# Mutating a nanobody against a Beggiatoa DUF4426 protein

The target is a DUF4426 domain-containing protein from Beggiatoa. Its site combines strands and loops, with both hydrophobic and polar side chains.

Target sequence: MRVLIYGFYALLLLTVSVKAEQAVFGDYVVHYAAIPTVAIPEEMAKKYQIMQGAHYGLLNVSVFQTAKEGADKAVFANISATMREANGKEQEILLRLVQETGISYVGVFPFREGASLTFTLMVDPNLQGTVQQITFSQSFFSD

Starting nanobody: DVQLVESGGGLVQPGGSLRLSCAASESISSIKLIAWYRQGPGEQRELVAVIFINGQPGYADSVKGRFTISRDNAKNMVYLLMSNLRPEDTAVYYCNRGRGGPWGQGTQVTVSS

The predicted pose of the binder on its target:
């Protein structure tokens, strides 16, 4: 149930069985996922102008404020993201806002077949000036 | 450091309109985002609207459909066009790079009959 709900809020994960990751910072929850762009339904990628290719991934980040009652509320955030391979060449992932029924930040990144990438997200939930860091690693394959 | 100065506030009747201006001391063309906040009497400061470097806006639910944020990189200006104003929009309005400060003096908006 929760996985399907988070998959729905993660704009580009609606049709893919992907385990969404999360990090909790006080009253805020950050959901993040990185997937190969070929896993995105073609109509969705076209709608949101996401370039698809065998060696491109999509980073998707969403931030929520925990509600005492009802559903958590999507909030804006200041988010920057970088990635690097094991030997430390860091690249920025340029994120852009996608806002429909929720708030998502998406960015396309290149990967080499089978590369293990380490992502660093710097997140300021609700633009309050309190930056939080998330680090995670994931390997990518074109198919 | 970029300094941002707010202006354009005033007294307006319910249903009226105002345009707030946020003037930057230097180029904003490379600034990732600029946001408007407000603080009403006895209230905490809240985010109102944000405009990202690519021109995409974002709005708090309480102002969506009534407020329009825009940026003019050539003039180093960010604007908040407020329409259909309500008494609950009464506040001091601030613009900021979304870094939790520094805060300017703000510009007072008062919506009163």
């Amino acid at each position: 149930m929760r996985v399907l709900i988070y998959g729905f809020y993660a704009l580009l994960l609606l049709t893919v069985s992907v385990k969404a990751e999360q990090a909790v910072f006080g009253d805020y929850v950050v959901h993040y996922a990185a997937i190969p762009t070929v896993a995105i339904p073609e109509e969705m990628a076209k709608k949101y102008q996401i370039m698809q290719g065998a060696h491109y991934g999509l980073l998707n980040v969403s931030v929520f404020q925990t509600a005492k009652e009802g559903a958590d509320k999507a909030v804006f955030a200041n988010i920057s993201a970088t990635m690097r391979e094991a030997n430390g060449k860091e690249q920025e992932i340029l994120l852009r806002l996608v806002q429909e029924t929720g708030i998502s930040y998406v960015g396309v990144f290149p990967f080499r077949e089978g590369a293990s990438l380490t992502f660093t997200l710097m997140v300021d939930p609700n633009l309050q000036g309190t930056v939080q860091q998330i680090t995670f690693s994931q390997s990518f394959f074109s198919d | 450091d970029v300094q941002l100065v707010e202006s354009g506030g005033g007294l307006v009747q319910p249903g009226g309109s105002l345009r707030l201006s946020c003037a930057a001391s230097e180029s904003i063309s490379s600034i990732k985002l600029i946001a408007w906040y407000r603080q009403g009497p006895g209230e905490q400061r809240e985010l109102v609207a944000v405009i990202f470097i690519n021109g995409q806006p974002g709005y708090a639910d309480s102002v969506k459909g009534r407020f329009t944020i825009s940026r003019d990189n050539a003039k180093n200006m960010v604007y908040l066009l407020m329409s259909n104003l309500r008494p609950e929009d009464t506040a001091v309005y601030y613009c900021n790079r979304g870094r939790g400060g520094p805060w300017g003096q703000g510009t007072q908006v008062t919506v009163s009959s």

All structures and outcomes here are computed predictions rather than measurements. Numbering runs sequentially along each chain, not by an antibody scheme.

Initially, binder Leu33, Leu47 and Val50 gather around target Leu127, while binder Phe52 rests on target Leu97 and Tyr105. Each variant is compared with the current lead, the best design so far.

## Asn54Asp

Carrying Asn54Asp, the modelled complex appears more stable than the starting one. This CDR2 residue only grazes the target, at Arg96 before and Leu97 after. The benefit may be indirect, since binder Gln56 and the Pro57 backbone gain hydrogen bonds to target Gln99. The variant becomes the current lead.

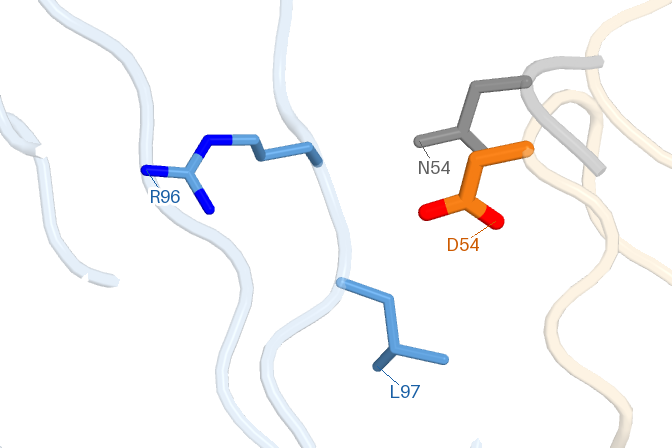
Asn54Asp beside target Arg96 and Leu97, with the old side chain gray, the new one orange and target residues blue. Throughout, dashed lines are the polar contacts of just the one model drawn; some don't hold up in repeat predictions, and the text doesn't count them.

## Ala35Ile/Gly58Asn/Gly100Ile

This variant is predicted to be a far weaker binder than the current lead. Small residues that brush target Leu127, Phe76 and Gln128 all grow, and no reliable binding arrangement emerges. Crowding is plausible, but no single mutation can be blamed.

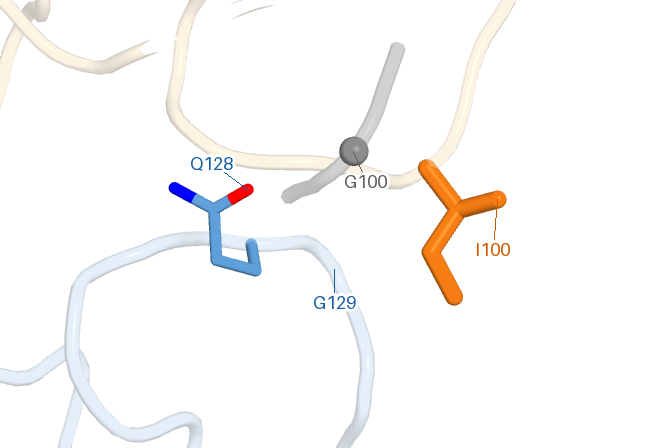
Gly100Ile near target Gln128 and Gly129, overlaid on the earlier design's pose.

## Phe52Trp/Arg97Val/Arg99Lys/Gly100Asn

These mutations change CDR2 and CDR3, and what follows for predicted binding is severe impairment. Trp52 still lies against target Leu97 and Tyr105, and Asn100 settles against target Gln128 and Gly129. However, the hydrogen bonds to target Gln99 disappear, as does binder Asp61's salt bridge to target Lys73, which may contribute.

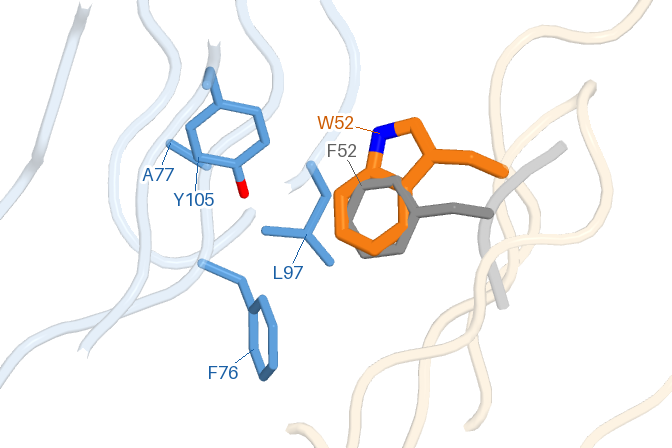
Phe52Trp among target Phe76, Ala77, Leu97 and Tyr105.

## Phe52Tyr/Gln56Val/Arg99Leu

With these mutations, the modelled complex seems more loosely bound. Tyr52 adds hydrogen bonds to target Tyr105 and the Ala77 backbone. Valine at 56, however, cannot reproduce glutamine's hydrogen bonds to target Gln99 and the Leu97 backbone, and Leu99 only skims the target. The set is discarded.

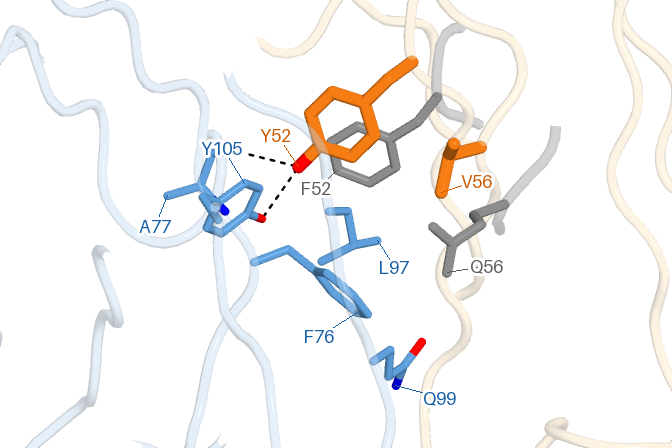
Phe52Tyr/Gln56Val with target Phe76, Ala77, Leu97, Gln99 and Tyr105.

## Gln56Ile/Pro57Glu/Gly58Phe/Tyr59Pro

One would expect this variant to bind far more weakly than the current lead. It rewrites a CDR2 stretch that hydrogen-bonds to target Leu97 and Gln99, and the binder's placement becomes uncertain. Moving a proline and replacing a glycine may distort the backbone.

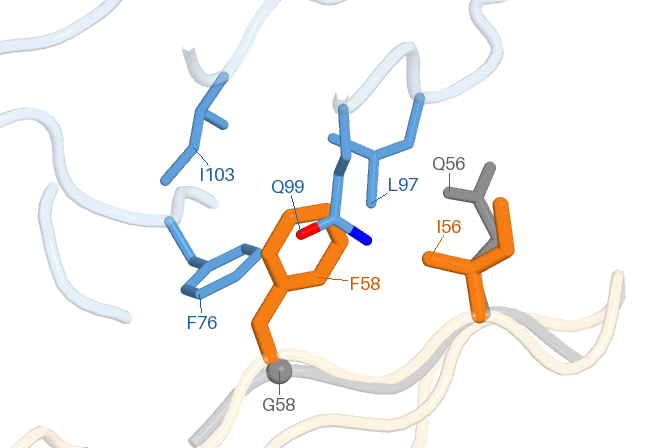
Gln56Ile/Gly58Phe near target Phe76, Leu97, Gln99 and Ile103, overlaid on the earlier pose.

## Phe52Tyr

With Phe52Tyr alone, predicted binding goes up. The ring stays against target Leu97 and Tyr105, while its new hydroxyl hydrogen-bonds to target Tyr105 and the Ala77 backbone. A hydroxyl can both donate and accept, which probably suits this polar edge of a hydrophobic patch. Elsewhere, binder Tyr59 and Lys64 gain hydrogen bonds, while Tyr37 and Gln56 lose theirs.

Tyr52 is carried forward. Its earlier setback therefore points to Gln56Val, Arg99Leu or both.

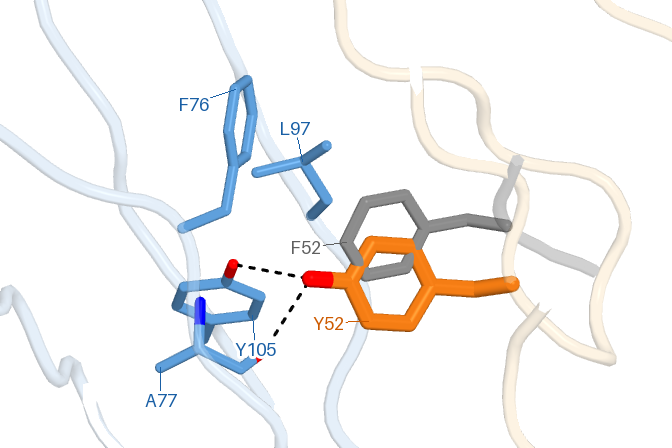
Phe52Tyr among target Phe76, Ala77, Leu97 and Tyr105.

## Leu33Tyr/Gly58Ile/Gly98Val/Arg99Leu

Carrying these mutations, the computed complex appears far less stable and has no dependable geometry. In the current lead, Leu33 fits against target Asn78 and Leu127, and Gly58 and Gly98 lie at the target surface. Larger side chains may not fit there.

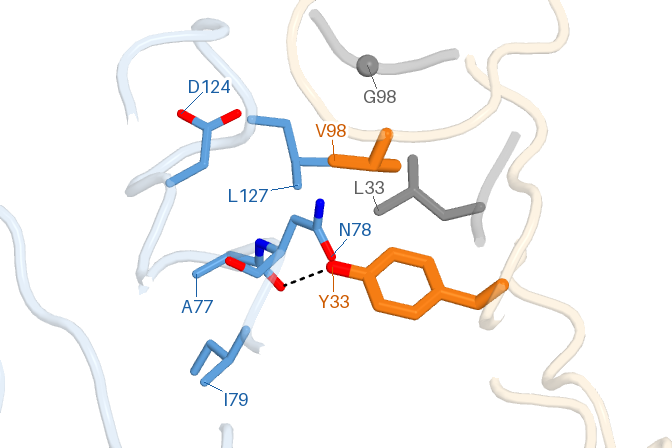
Leu33Tyr/Gly98Val with target Ala77, Asn78, Ile79, Asp124 and Leu127.

## Tyr52His

The Tyr52His variant is predicted to be a much weaker binder. Histidine keeps contact with target Leu97 but loses Tyr105 and the bond to the Ala77 backbone, presumably because its shorter side chain cannot reach. Binder Lys32 and Leu33 also loosen their hold on target Asn78.

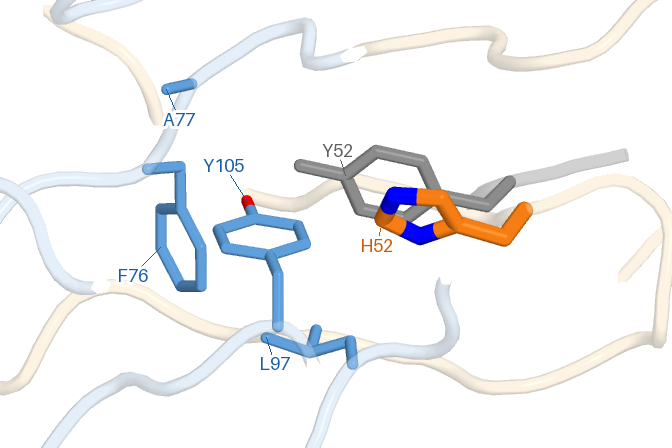
Tyr52His among target Phe76, Ala77, Leu97 and Tyr105.

## Tyr52Ile

The binder takes Tyr52Ile, and predicted binding is impaired. Isoleucine leans against target Arg96, giving up tyrosine's hydrogen bonds and its packing with target Leu97 and Tyr105. Hydrophobicity alone seems insufficient here.

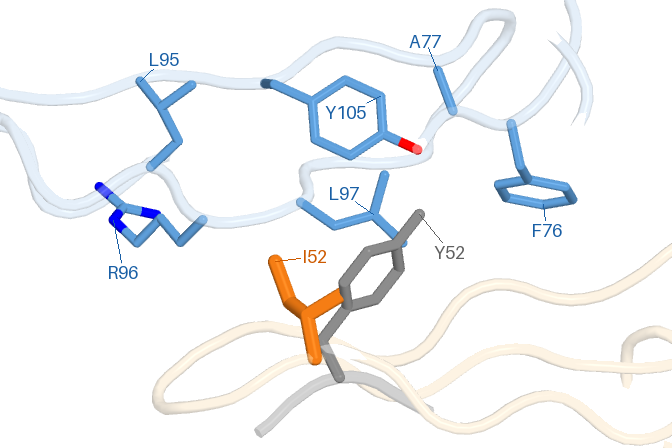
Tyr52Ile with target Ala77, Arg96, Leu97, Tyr105 and neighbours.

## Tyr52Phe/Gly58Asp/Gly98Ser/Arg99Tyr

With these mutations, the modelled complex seems far more loosely bound. Position 52 loses its useful hydroxyl, and Asp58 puts a charge where glycine lay near target Phe76 and Leu97. Either could hurt, but the structure is too uncertain to show new contacts.

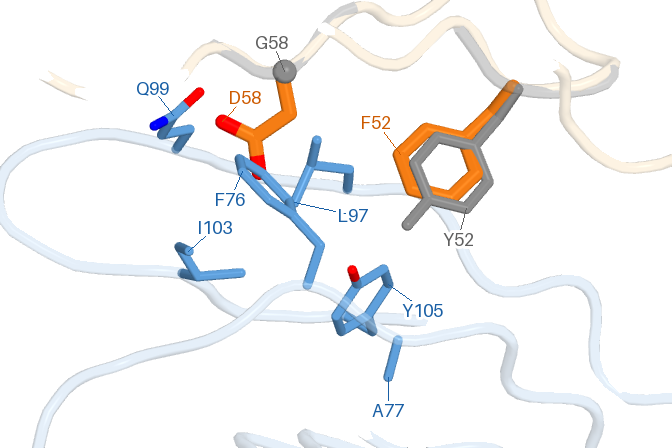
Tyr52Phe/Gly58Asp near target Phe76, Leu97, Gln99 and Tyr105, overlaid on the earlier pose.

## Pro57Ala/Gly98Asn/Gly100Asn

One would expect this variant to bind more tightly than the current lead. Asn98 nestles against target Leu127 and Gly129, which glycine hardly reached. Backbone pairing with target Leu127 shifts from binder position 100 to Arg99, which also gains hydrogen bonds to target Asn126.

Ala57 stays peripheral, so a better-seated CDR3 is the likely explanation, although no mutation is isolated. All three are kept.

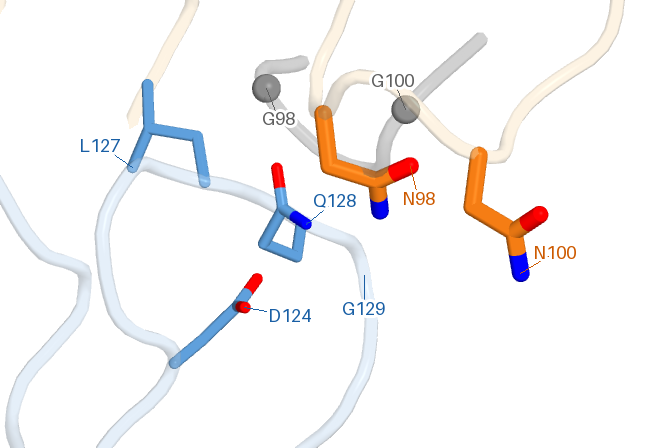
Gly98Asn/Gly100Asn beside target Asp124, Leu127, Gln128 and Gly129.

## Tyr52Ser/Gly58Asp/Asn98Gly/Arg99Pro

Here predicted binding goes down sharply, with no trustworthy placement. The variant removes the Tyr52 ring and the CDR3 side chains that engage the target loop from Asn126 to Gly129. Proline also lacks the amide hydrogen that backbone pairing may require.

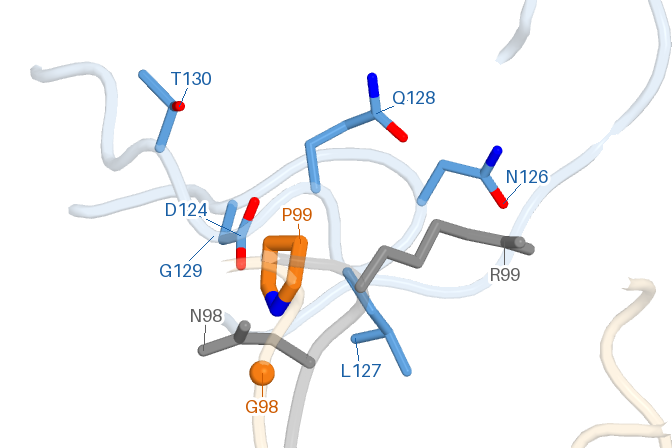
Asn98Gly/Arg99Pro near target Asn126, Leu127, Gln128 and Gly129, overlaid on the earlier pose.

## Tyr52Lys/Asp54Glu/Gly58Ala

Carrying these mutations, the modelled complex appears far less stable, and its contacts cannot be assigned. Flexible, charged lysine seems a poor substitute for a ring against target Leu97 and Tyr105, though the other mutations may share responsibility.

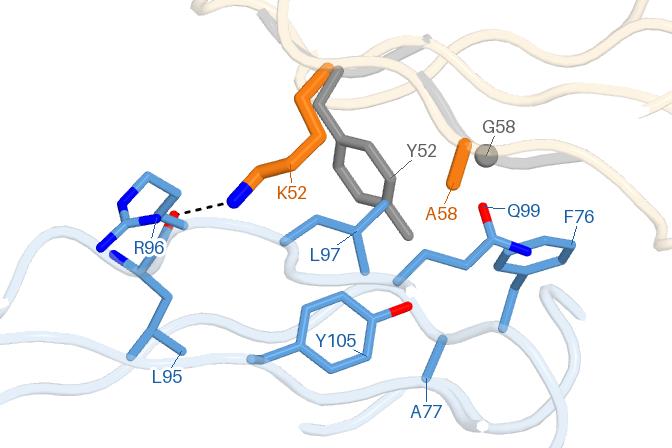
Tyr52Lys/Gly58Ala with target Phe76, Leu97, Gln99, Tyr105 and neighbours.

## Gln56Ser

The Gln56Ser variant is about the same as the current lead in predicted binding. By now Gln56 merely brushes target Arg96 and Leu97, and serine still grazes Leu97, so shortening it probably costs little. Binder Lys32 loses its hydrogen bond to target Asn78. The current lead stands.

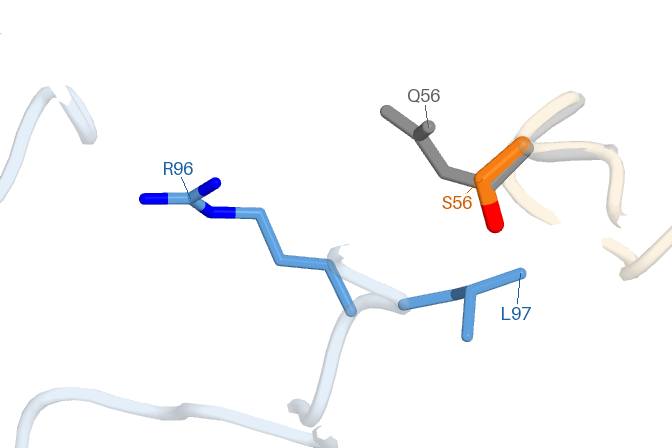
Gln56Ser beside target Arg96 and Leu97.

## Tyr52Arg/Gly58Ile/Asn98Phe

These mutations alter CDR2 and CDR3, and predicted binding is heavily impaired. Tyrosine is lost, and phenylalanine may overfill Asn98's place against target Leu127 and Gly129. As in every earlier variant replacing binder Gly58, no convincing complex emerges.

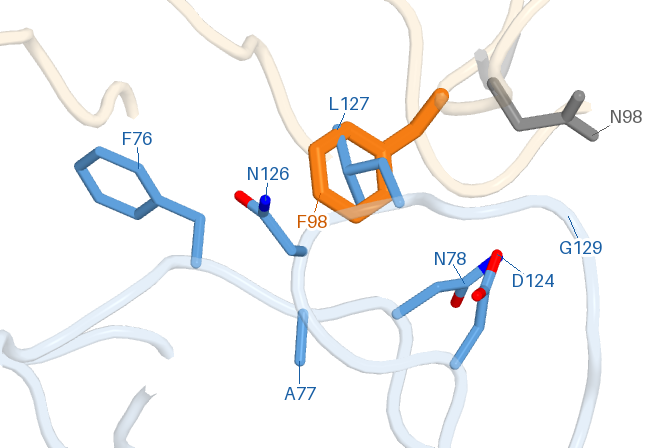
Asn98Phe near target Asn78, Asp124, Leu127 and Gly129, overlaid on the earlier pose.

## Tyr52Ser

With Tyr52Ser, the computed complex seems more loosely bound. Serine makes no lasting target contact. Its hydroxyl apparently cannot reach target Ala77 and Tyr105 without a ring to hold it out, and the packing against target Leu97 goes too.

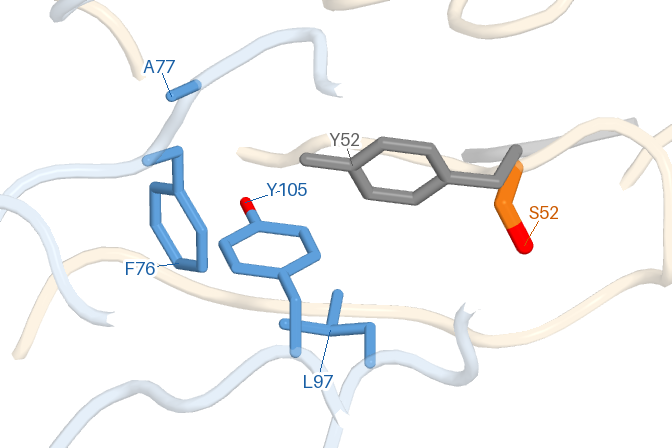
Tyr52Ser among target Phe76, Ala77, Leu97 and Tyr105.

## Lys32Asn/Leu33Ala/Gln56Ser/Gly101Ala

One would expect this variant to bind more tightly than the current lead. In CDR1, Asn32 keeps a hydrogen bond to target Asn78 and Ala33 still rests against it, although their contacts with target Ile79 and Leu127 lapse. Ser56 remains marginal, and position 101 makes no steady contact before or after. The contacts do not explain the gain. All four mutations are kept.

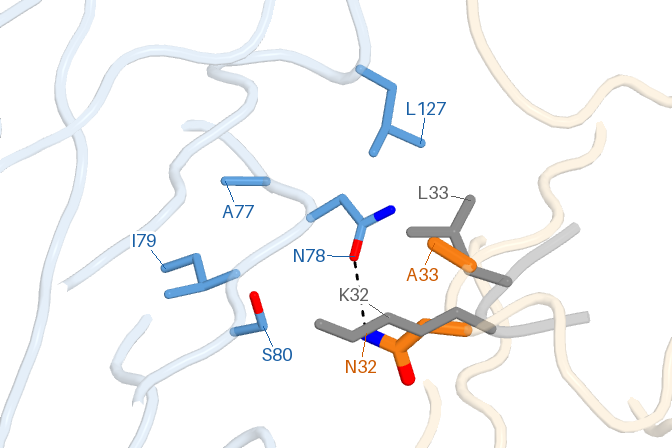
Lys32Asn/Leu33Ala with target Ala77, Asn78, Ile79, Ser80 and Leu127.

## Ala33Pro/Ser56Ala/Arg97Lys/Arg99Trp

For this variant, predicted binding goes down steeply. Trp99 retains packing with target Gln128 but loses arginine's hydrogen bonds to target Asn126 and Leu127. Pro33 scarcely meets target Asn78, and binder Asn32 loses its bond there. Both regions may contribute, and the set is dropped.

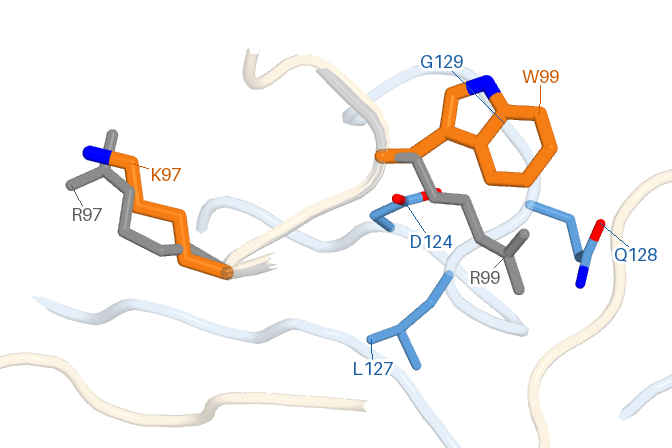
Arg97Lys/Arg99Trp near target Asp124, Leu127, Gln128 and Gly129, with the old binder overlaid on the new pose.

## The resulting design

The best design carries Lys32Asn/Leu33Ala/Phe52Tyr/Asn54Asp/Gln56Ser/Pro57Ala/Gly98Asn/Gly100Asn/Gly101Ala. It is predicted to bind far better than the starting nanobody, with a confidently modelled interface.

Final sequence: DVQLVESGGGLVQPGGSLRLSCAASESISSINAIAWYRQGPGEQRELVAVIYIDGSAGYADSVKGRFTISRDNAKNMVYLLMSNLRPEDTAVYYCNRNRNAPWGQGTQVTVSS

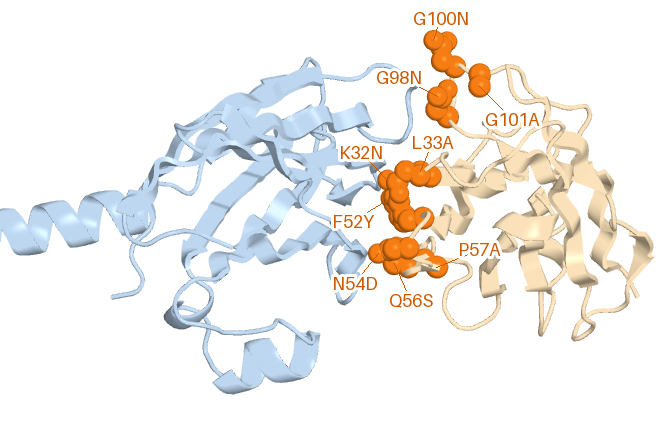
The final complex, with the target pale blue, the binder pale orange and mutated side chains as orange spheres.

## What this target wants

The predictions most clearly favor tyrosine at binder position 52, with its ring on target Leu97 and Tyr105 and its hydroxyl bonded to Tyr105 and the Ala77 backbone. Phenylalanine, histidine, isoleucine and serine each fare worse.

In CDR3, they favor Asn98, Arg99 and Asn100 together, engaging the target loop from Asn126 to Gly129 through packing, backbone pairing and arginine's hydrogen bonds. In CDR1, polar Asn32 and small Ala33 suffice against target Asn78. Hydrophobic binder Leu47 and Val50 cover target Phe76, and the binder's Tyr59 backbone bonds to target Gln99. At the margin, aspartate is preferred to asparagine at 54, and serine is tolerated at 56.

The predictions argue against hydrophobic replacements for binder Arg99 and against any side chain at Gly58, whose replacement always accompanies an uncertain complex. Both cautions rest on combined mutations, so they remain inferences.